Side-chain replacements in a minibinder against an EF-hand domain-containing protein

The target was an EF-hand domain-containing protein from Chryseobacterium.

Target sequence: MKRMIITSLFLITACKEEKKEIQPQAPQESVSQKTETGISENKRDESGEAKKWLEKSIENYFKADLGNLDEEMQKITTKEYYDYKTDAMNVDMDVDGSLTLKEFQNKWKNKFDVRKAGINSGFLISGQDWEEIKVSKCEQVLESIPFSKPDPVMFIFDVILSDKKLKSEYPVEIEVIKQNDSFLIANVSQE

Starting minibinder: GSLEKKIMSYLREIRPEPYAKENPELAEEFKALIEVFMLMRKVVKKGDEESIEELKEYIKENKGSLEKLKKALTTRKPQSLFNFIESLIQ

Modelled complex:
């Protein structure tokens, strides 16, 4: 029976993190009926909701147990980005399912800018060390969404993640989509 | 399974080698932690009971070195490294 070591590993940050005041209250609330009167007004409302969701999701992610970060990333990302970022983190790790750098680039080059994948770096932050992350900037990129509509539910944000305890900042560009009345991260450009 | 996923998450997020390089006076203490990471990669790669027992036994036999390293990392460590070591030796 191997539960003893599994339990020990599962308790890594639970004992230190102490209570989480953030119930994963599925960041979906405020999905009350809205009357769409005017395009610009609806688009601004969704952009503001996406921003709030993104800020909260990022801060919740960085409060999670390190052993659960993969699961937390999966909850807030699209499946395609999750698979892509997982492959990026595993490049050359010599474990089952890992890819060489060349295999990674060939697999993903037609779907993402693989130069900005953050190879061997964690989700969102390219640095290895952080203690407490806050979102210190989250501003929509105003001219990146075409008028033509092809995806009016996609939002792009210029984000700065800050760790005041380590005095570090991490600028990233994040794409968020709305899917099935929920928001998901569809891409992160790291570096 | 679930254990392998958690181990992979730690392998992705925690890299002890840069800290060992910056703290050569702790080289012996870091050897134990680095070996734990190598054994964790073995568990992920093989996933068998033998690799899991090897990891568990190594942590048990090297608890003193890991505790010494944890104490040396008090205020200047990344919180993630300190927390990880603490979870290993509890």
């Amino acid at each position: 029976m191997k539960r003893m070591i599994i339990t020990s590993l599962f308790l890594i940050t639970a004992c230190k993190e102490e209570k989480k005041e953030i119930q994963p209250q599925a960041p979906q609330e405020s999905v009350s009926q809205k009357t769409e009167t005017g395009i610009s007004e609806n688009k601004r409302d969704e952009s503001g909701e996406a921003k709030k969701w993104l800020e909260k999701s990022i801060e919740n992610y960085f409060k999670a147990d390190l052993g659960n970060l993969d699961e937390e990333m999966q909850k807030i990302t699209t499946k395609e980005y999750y698979d892509y970022k997982t492959d990026a983190m595993n490049v050359d790790m010599d474990v089952d399912g890992s890819l060489t750098l060349k295999e990674f680039q060939n697999k993903w080059k037609n779907k993402f800018d693989v130069r900005k994948a953050g190879i061997n770096s964690g989700f969102l932050i390219s640095g290895q060390d952080w203690e407490e992350i806050k979102v210190s900037k989250c501003e929509q990129v105003l001219e990146s969404i075409p008028f033509s509509k092809p995806d009016p539910v996609m939002f792009i944000f210029d984000v700065i993640l800050s760790d005041k305890k380590l005095k570090s900042e991490y600028p990233v560009e994040i794409e968020v989509i709305k899917q099935n009345d929920s928001f998901l991260i569809a891409n992160v450009s790291q570096e | 399974g679930s254990l392998e996923k958690k181990i992979m998450s730690y392998l992705r997020e925690i890299r002890p080698e840069p800290y060992a390089k910056e703290n050569p006076e702790l080289a012996e203490e870091f050897k134990a932690l680095i070996e734990v990471f190598m054994l964790m990669r073995k568990v992920v790669k093989k996933g068998d009971e033998e690799s899991i027992e090897e990891l568990k036994e190594y942590i048990k036999e090297n608890k003193g070195s890991l505790e010494k390293l944890k104490k040396a990392l008090t205020t200047r460590k990344p919180q993630s490294l300190f927390n990880f070591i603490e979870s290993l030796i509890q």

Nothing was measured in the laboratory: all structures and effects on binding were computed predictions.

1. The first variant carried two replacements in the binder, Y to N at position 10 and I to F at position 14, and showed a large predicted loss against the starting baseline. In the first helix, Y10 had rested against target I12, L66 and G67 and hydrogen-bonded to D65, while I14, in the following loop, had also touched target L66. The variant could not be placed reliably on the target. Small, polar asparagine may have covered this largely nonpolar patch poorly, although the two replacements could not be judged separately.

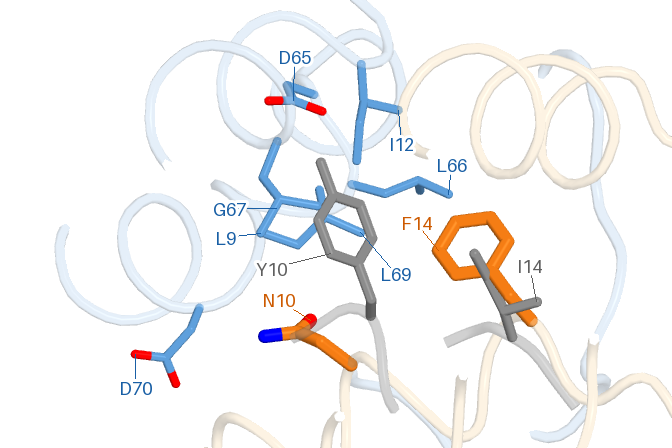
Y to N at position 10 and I to F at position 14, overlaid on the earlier pose, with old side chains gray, new ones orange and target residues, including I12, D65 and L66, blue. Dashes in these pictures mark polar contacts in a single prediction; some don't hold up in repeat predictions, and the text doesn't count them.

2. Replacing R with H at position 12 made predicted binding weaker. From the first helix, R12 had formed a salt bridge with target D70 and leaned on M89, whereas the variant had no dependable binding orientation. Histidine is shorter and mostly uncharged, so this baseline may have relied on the charge pair.

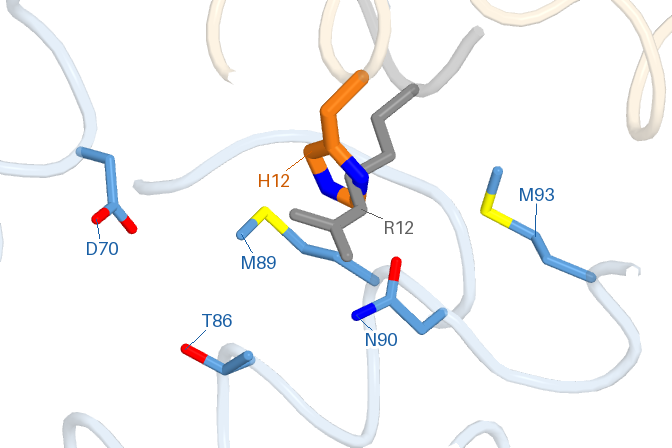
R to H at position 12, with target D70, M89 and N90.

3. P to D at position 18 and L to E at position 55 together had a strongly negative predicted effect. P18, in the second helix, had only grazed target Q128, as L55, in the fourth, had grazed target I5. Such marginal contacts did not explain the loss, or why the variant lacked a credible placement.

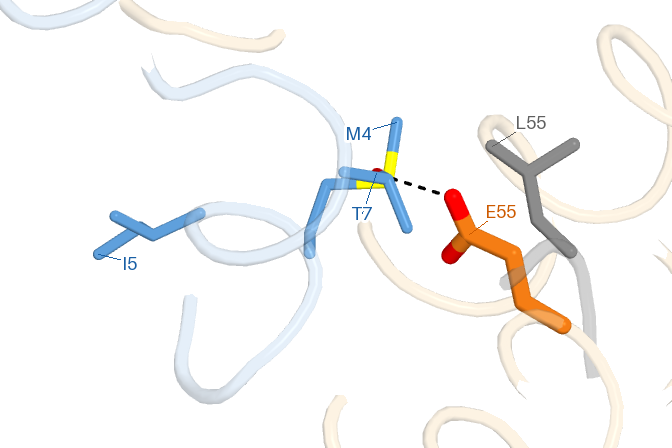
L to E at position 55, with target M4, I5 and T7.

4. P to Y at position 78 gave a predicted gain and became the baseline. P78, in the fifth helix, had lain against target D129, but tyrosine found no lasting partner. The binder shifted, so that its R76 hydrogen-bonded to the backbone of target F62 and A64 and its K77 met target L66, while its S9 lost a bond to the L66 backbone. The benefit was probably indirect, perhaps because removing proline relaxed the local backbone.

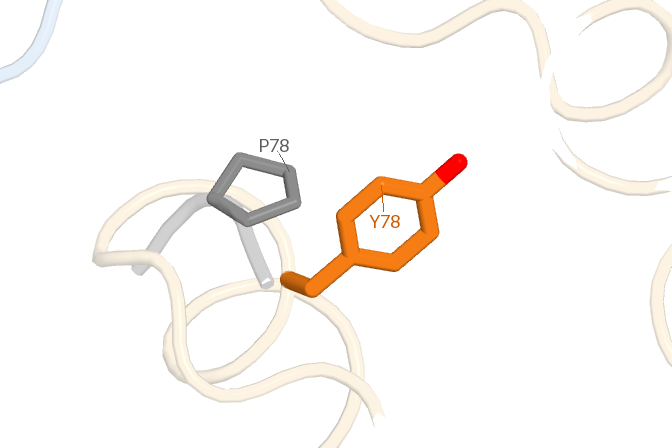
P to Y at position 78, with the old binder overlaid on the new pose.

5. R to H at position 12 was tried again, now alongside Y78, and the modelled interaction became stronger. R12 had made a salt bridge to target D70, a hydrogen bond to N90 and contact with M89. Histidine kept all these partners, engaging D70 through a hydrogen bond, and was carried forward. The reversal from variant 2 suggested that the compact polar ring suited this site only after Y78 had repositioned the binder.

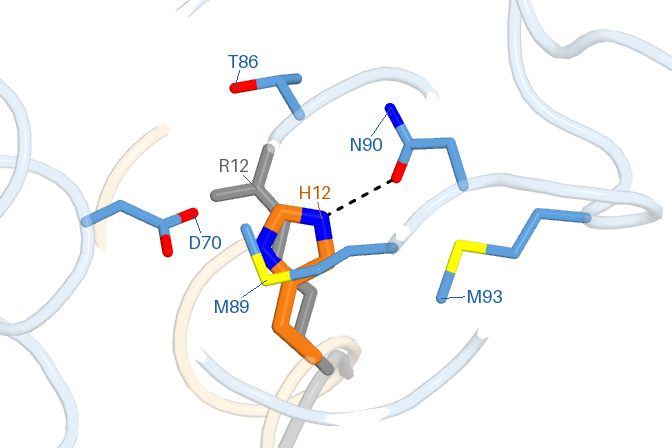
R to H at position 12, among target D70, M89, N90 and M93.

6. With H to F at position 12, the predicted effect was negative. Phenylalanine lay against target M89, M93 and N120 but could not reproduce the hydrogen bonds to D70 and N90. The binder moved, its K5 gaining a salt bridge to target D70 and its S9 losing bonds to the backbone of target G67 and D70. Broader nonpolar contact apparently did not compensate for the polar bonds given up.

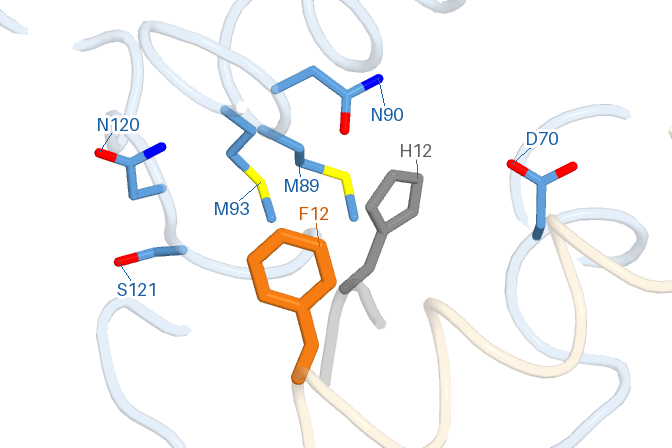
H to F at position 12, with target D70, M89, M93 and N120.

7. Combining K to T at position 6 with H to Y at position 12 left predicted binding much weaker. In the first helix, K6 had hydrogen-bonded to target N68, whereas threonine simply touched target G67. Y12 bonded to target N90 and the M89 backbone but not to D70, and in the shifted complex binder Y19 lost target Q128 and D129. The longer ring may have displaced the binder, though T6 could have shared responsibility.

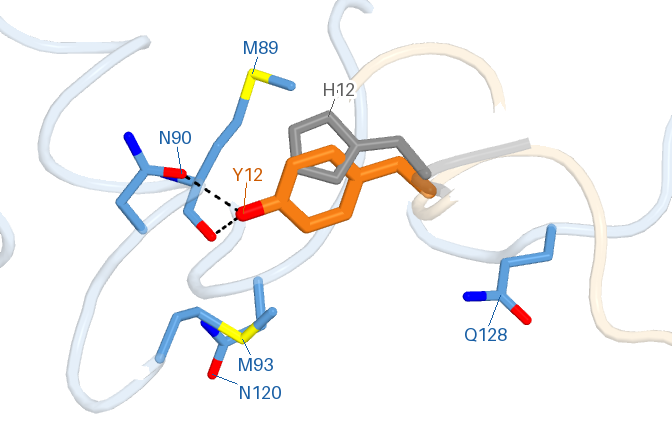
H to Y at position 12 near target M89, N90 and Q128, with the old binder overlaid on the new pose.

8. Y to D at position 19 and K to G at position 45 produced a predicted loss. Y19, in the second helix, had covered target Q128 and hydrogen-bonded to D129, and aspartate held neither. Glycine, in the third helix, gave up the salt bridge to target D94 and only brushed D96. Both replacements made the binder more negative near acidic target residues, a plausible cost, and the accompanying shift also broke the bond from binder H12 to target D70.

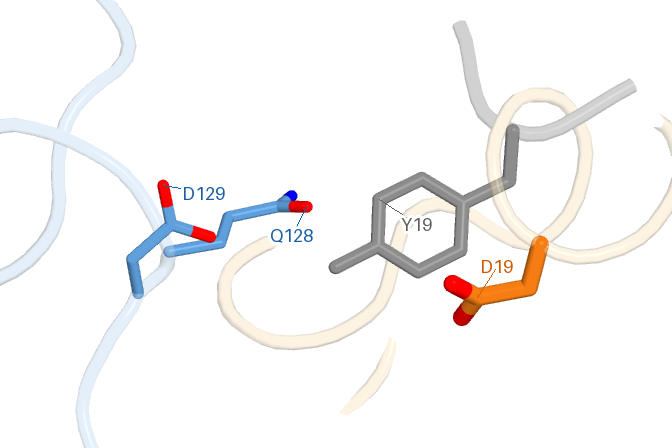
Y to D at position 19, with target Q128 and D129.

9. After S to M at position 80, the modelled interaction weakened. This fifth-helix serine had hydrogen-bonded to target D65, whereas methionine merely rested against D65 and L66. Binder R76 also lost its bond to the target A64 backbone. A small hydroxyl group seemed a better partner for the carboxylate than a long nonpolar chain.

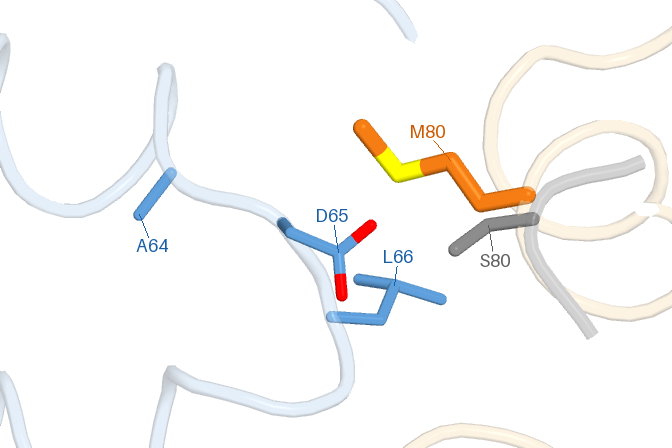
S to M at position 80, with target A64, D65 and L66.

10. For H to M at position 12 paired with K to Q at position 77, the predicted loss was large. Methionine retained target M89 but lacked the bonds to D70 and N90. K77 had stretched along target L66 and W130 and bonded to the Q128 backbone; glutamine kept L66 and bonded to the W130 backbone instead. Either the missing polar ring or the shorter, neutral side chain at position 77 could have been responsible.

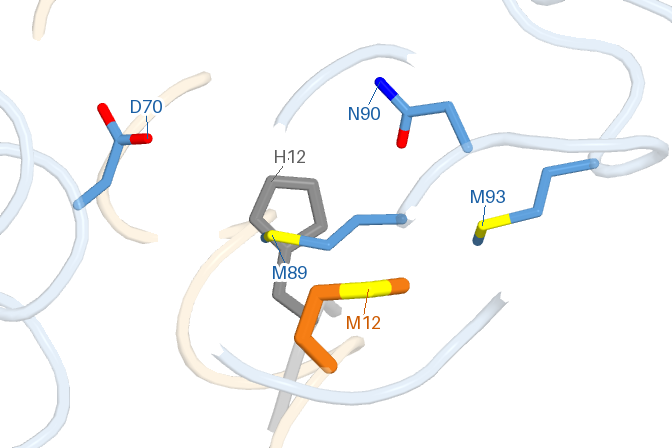
H to M at position 12, with target D70, M89 and N90.

11. H to F at position 12, this time with R to K at position 76, made the modelled interaction far weaker. F12 again traded the bonds to target D70 and N90 for wider packing, and the binder shifted. R76 had lain against target W130 and bonded to the backbone of F62, A64 and E131, while lysine reached only target K63. The deeper loss than in variant 6 suggested that arginine's branched guanidinium group bridged backbone carbonyls in a way lysine's amine could not.

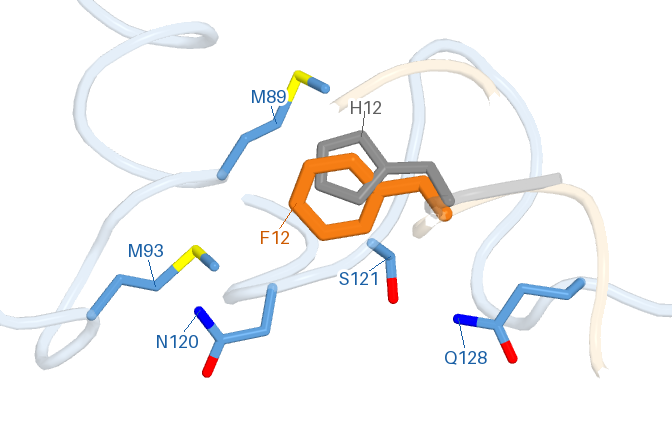
H to F at position 12 near target M89, M93 and N120, with the old binder overlaid on the new pose.

12. R to T at position 15 and K to T at position 77 had a negative predicted effect. Position 15, in a loop, kept its main-chain bond to target Q128. T77 still touched target L66 and gained a bond to D129, but lost W130 and the Q128 backbone. As in variant 10, lysine's reach may have mattered, although neither variant isolated it.

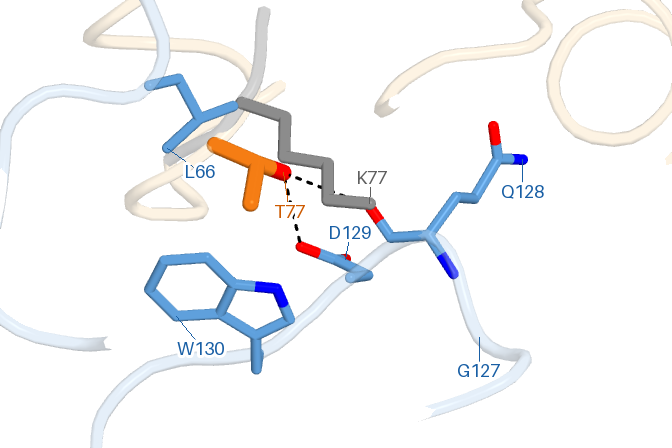
K to T at position 77, with target L66, Q128, D129 and W130.

13. When I to S at position 14 accompanied Y to Q at position 19, predicted binding was weaker. I14 had only skimmed target Q128, whereas Y19 had engaged both Q128 and D129. Neither new residue kept a stable contact, although binder T75 picked up target D129. Together with variant 8, this pointed tentatively to a role for tyrosine's ring and hydroxyl group.

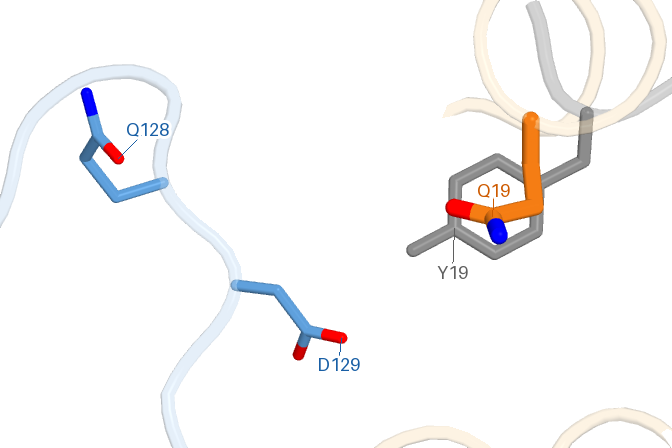
Y to Q at position 19, with target Q128 and D129.

14. K to E at position 5 and E to K at position 22 yielded a predicted gain, and both entered the baseline. In the first helix, K5 had grazed target G67 and D70, and E5 grazed only G67. Position 22, in the second helix, had no persistent partner before or after. Elsewhere, the backbone of binder G1 bonded to target E71, and binder H12 reached target M93. The replaced residues' own contacts did not explain the gain, and neither could be credited alone.

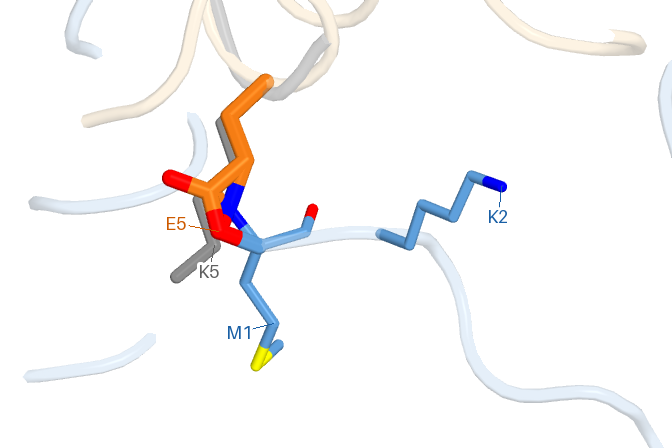
K to E at position 5, with target M1 and K2.

15. K to F at position 6 weakened predicted binding. Both side chains lay against target G67, but the variant lost the bonds from binder G1 to target E71 and from binder S80 to target D65. The rigid ring may have disturbed the surrounding fit while adding no partner of its own.

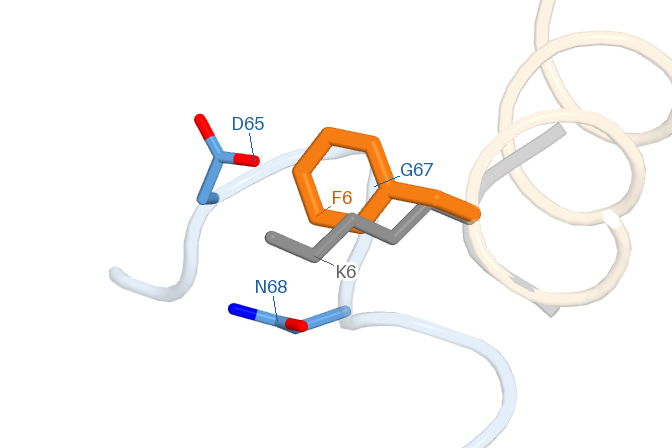
K to F at position 6, with target D65, G67 and N68.

The best design was variant 14, with much stronger predicted binding than the start and a confidently modelled interface. It carried K to E at position 5, R to H at position 12, E to K at position 22 and P to Y at position 78.

Final minibinder: GSLEEKIMSYLHEIRPEPYAKKNPELAEEFKALIEVFMLMRKVVKKGDEESIEELKEYIKENKGSLEKLKKALTTRKYQSLFNFIESLIQ

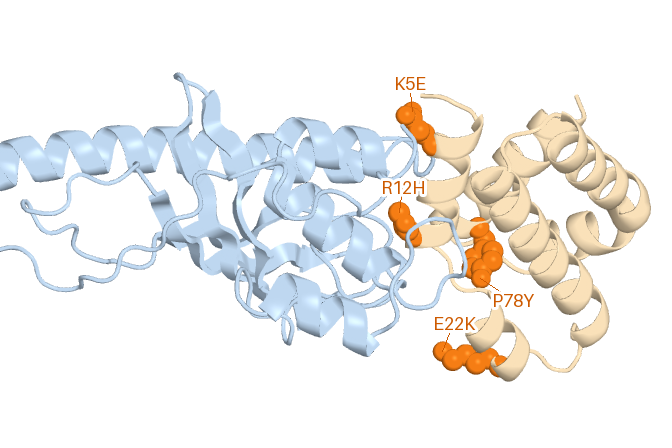
The whole final complex, with the target pale blue, the binder pale orange and side chains that differ from the start as orange spheres.

Overall, the predictions favored a binder that combined packing with well-placed hydrogen bonds. In its first helix, this meant a small hydroxyl at position 9 for the target backbone at G67 and D70, tyrosine at 10 over target L66 and G67, and, once Y78 was present, histidine at 12 between target D70, M89, N90 and M93. In its fifth helix, they favored arginine at 76 for the target backbone at F62, A64 and E131, lysine at 77 along target L66 and W130, and serine at 80 beside target D65. Binder Y19 against target Q128 and D129, and binder K45 opposite target D94, extended the interface.

The predictions disfavored nonpolar side chains or tyrosine at binder position 12, bulky nonpolar ones at 6 and 80, shorter ones at 10, 19, 45, 76 and 77, and the acidic pair at 18 and 55. Of these positions, 10, 18, 19, 45, 55 and 77 were judged only through paired replacements, so their individual preferences remained tentative.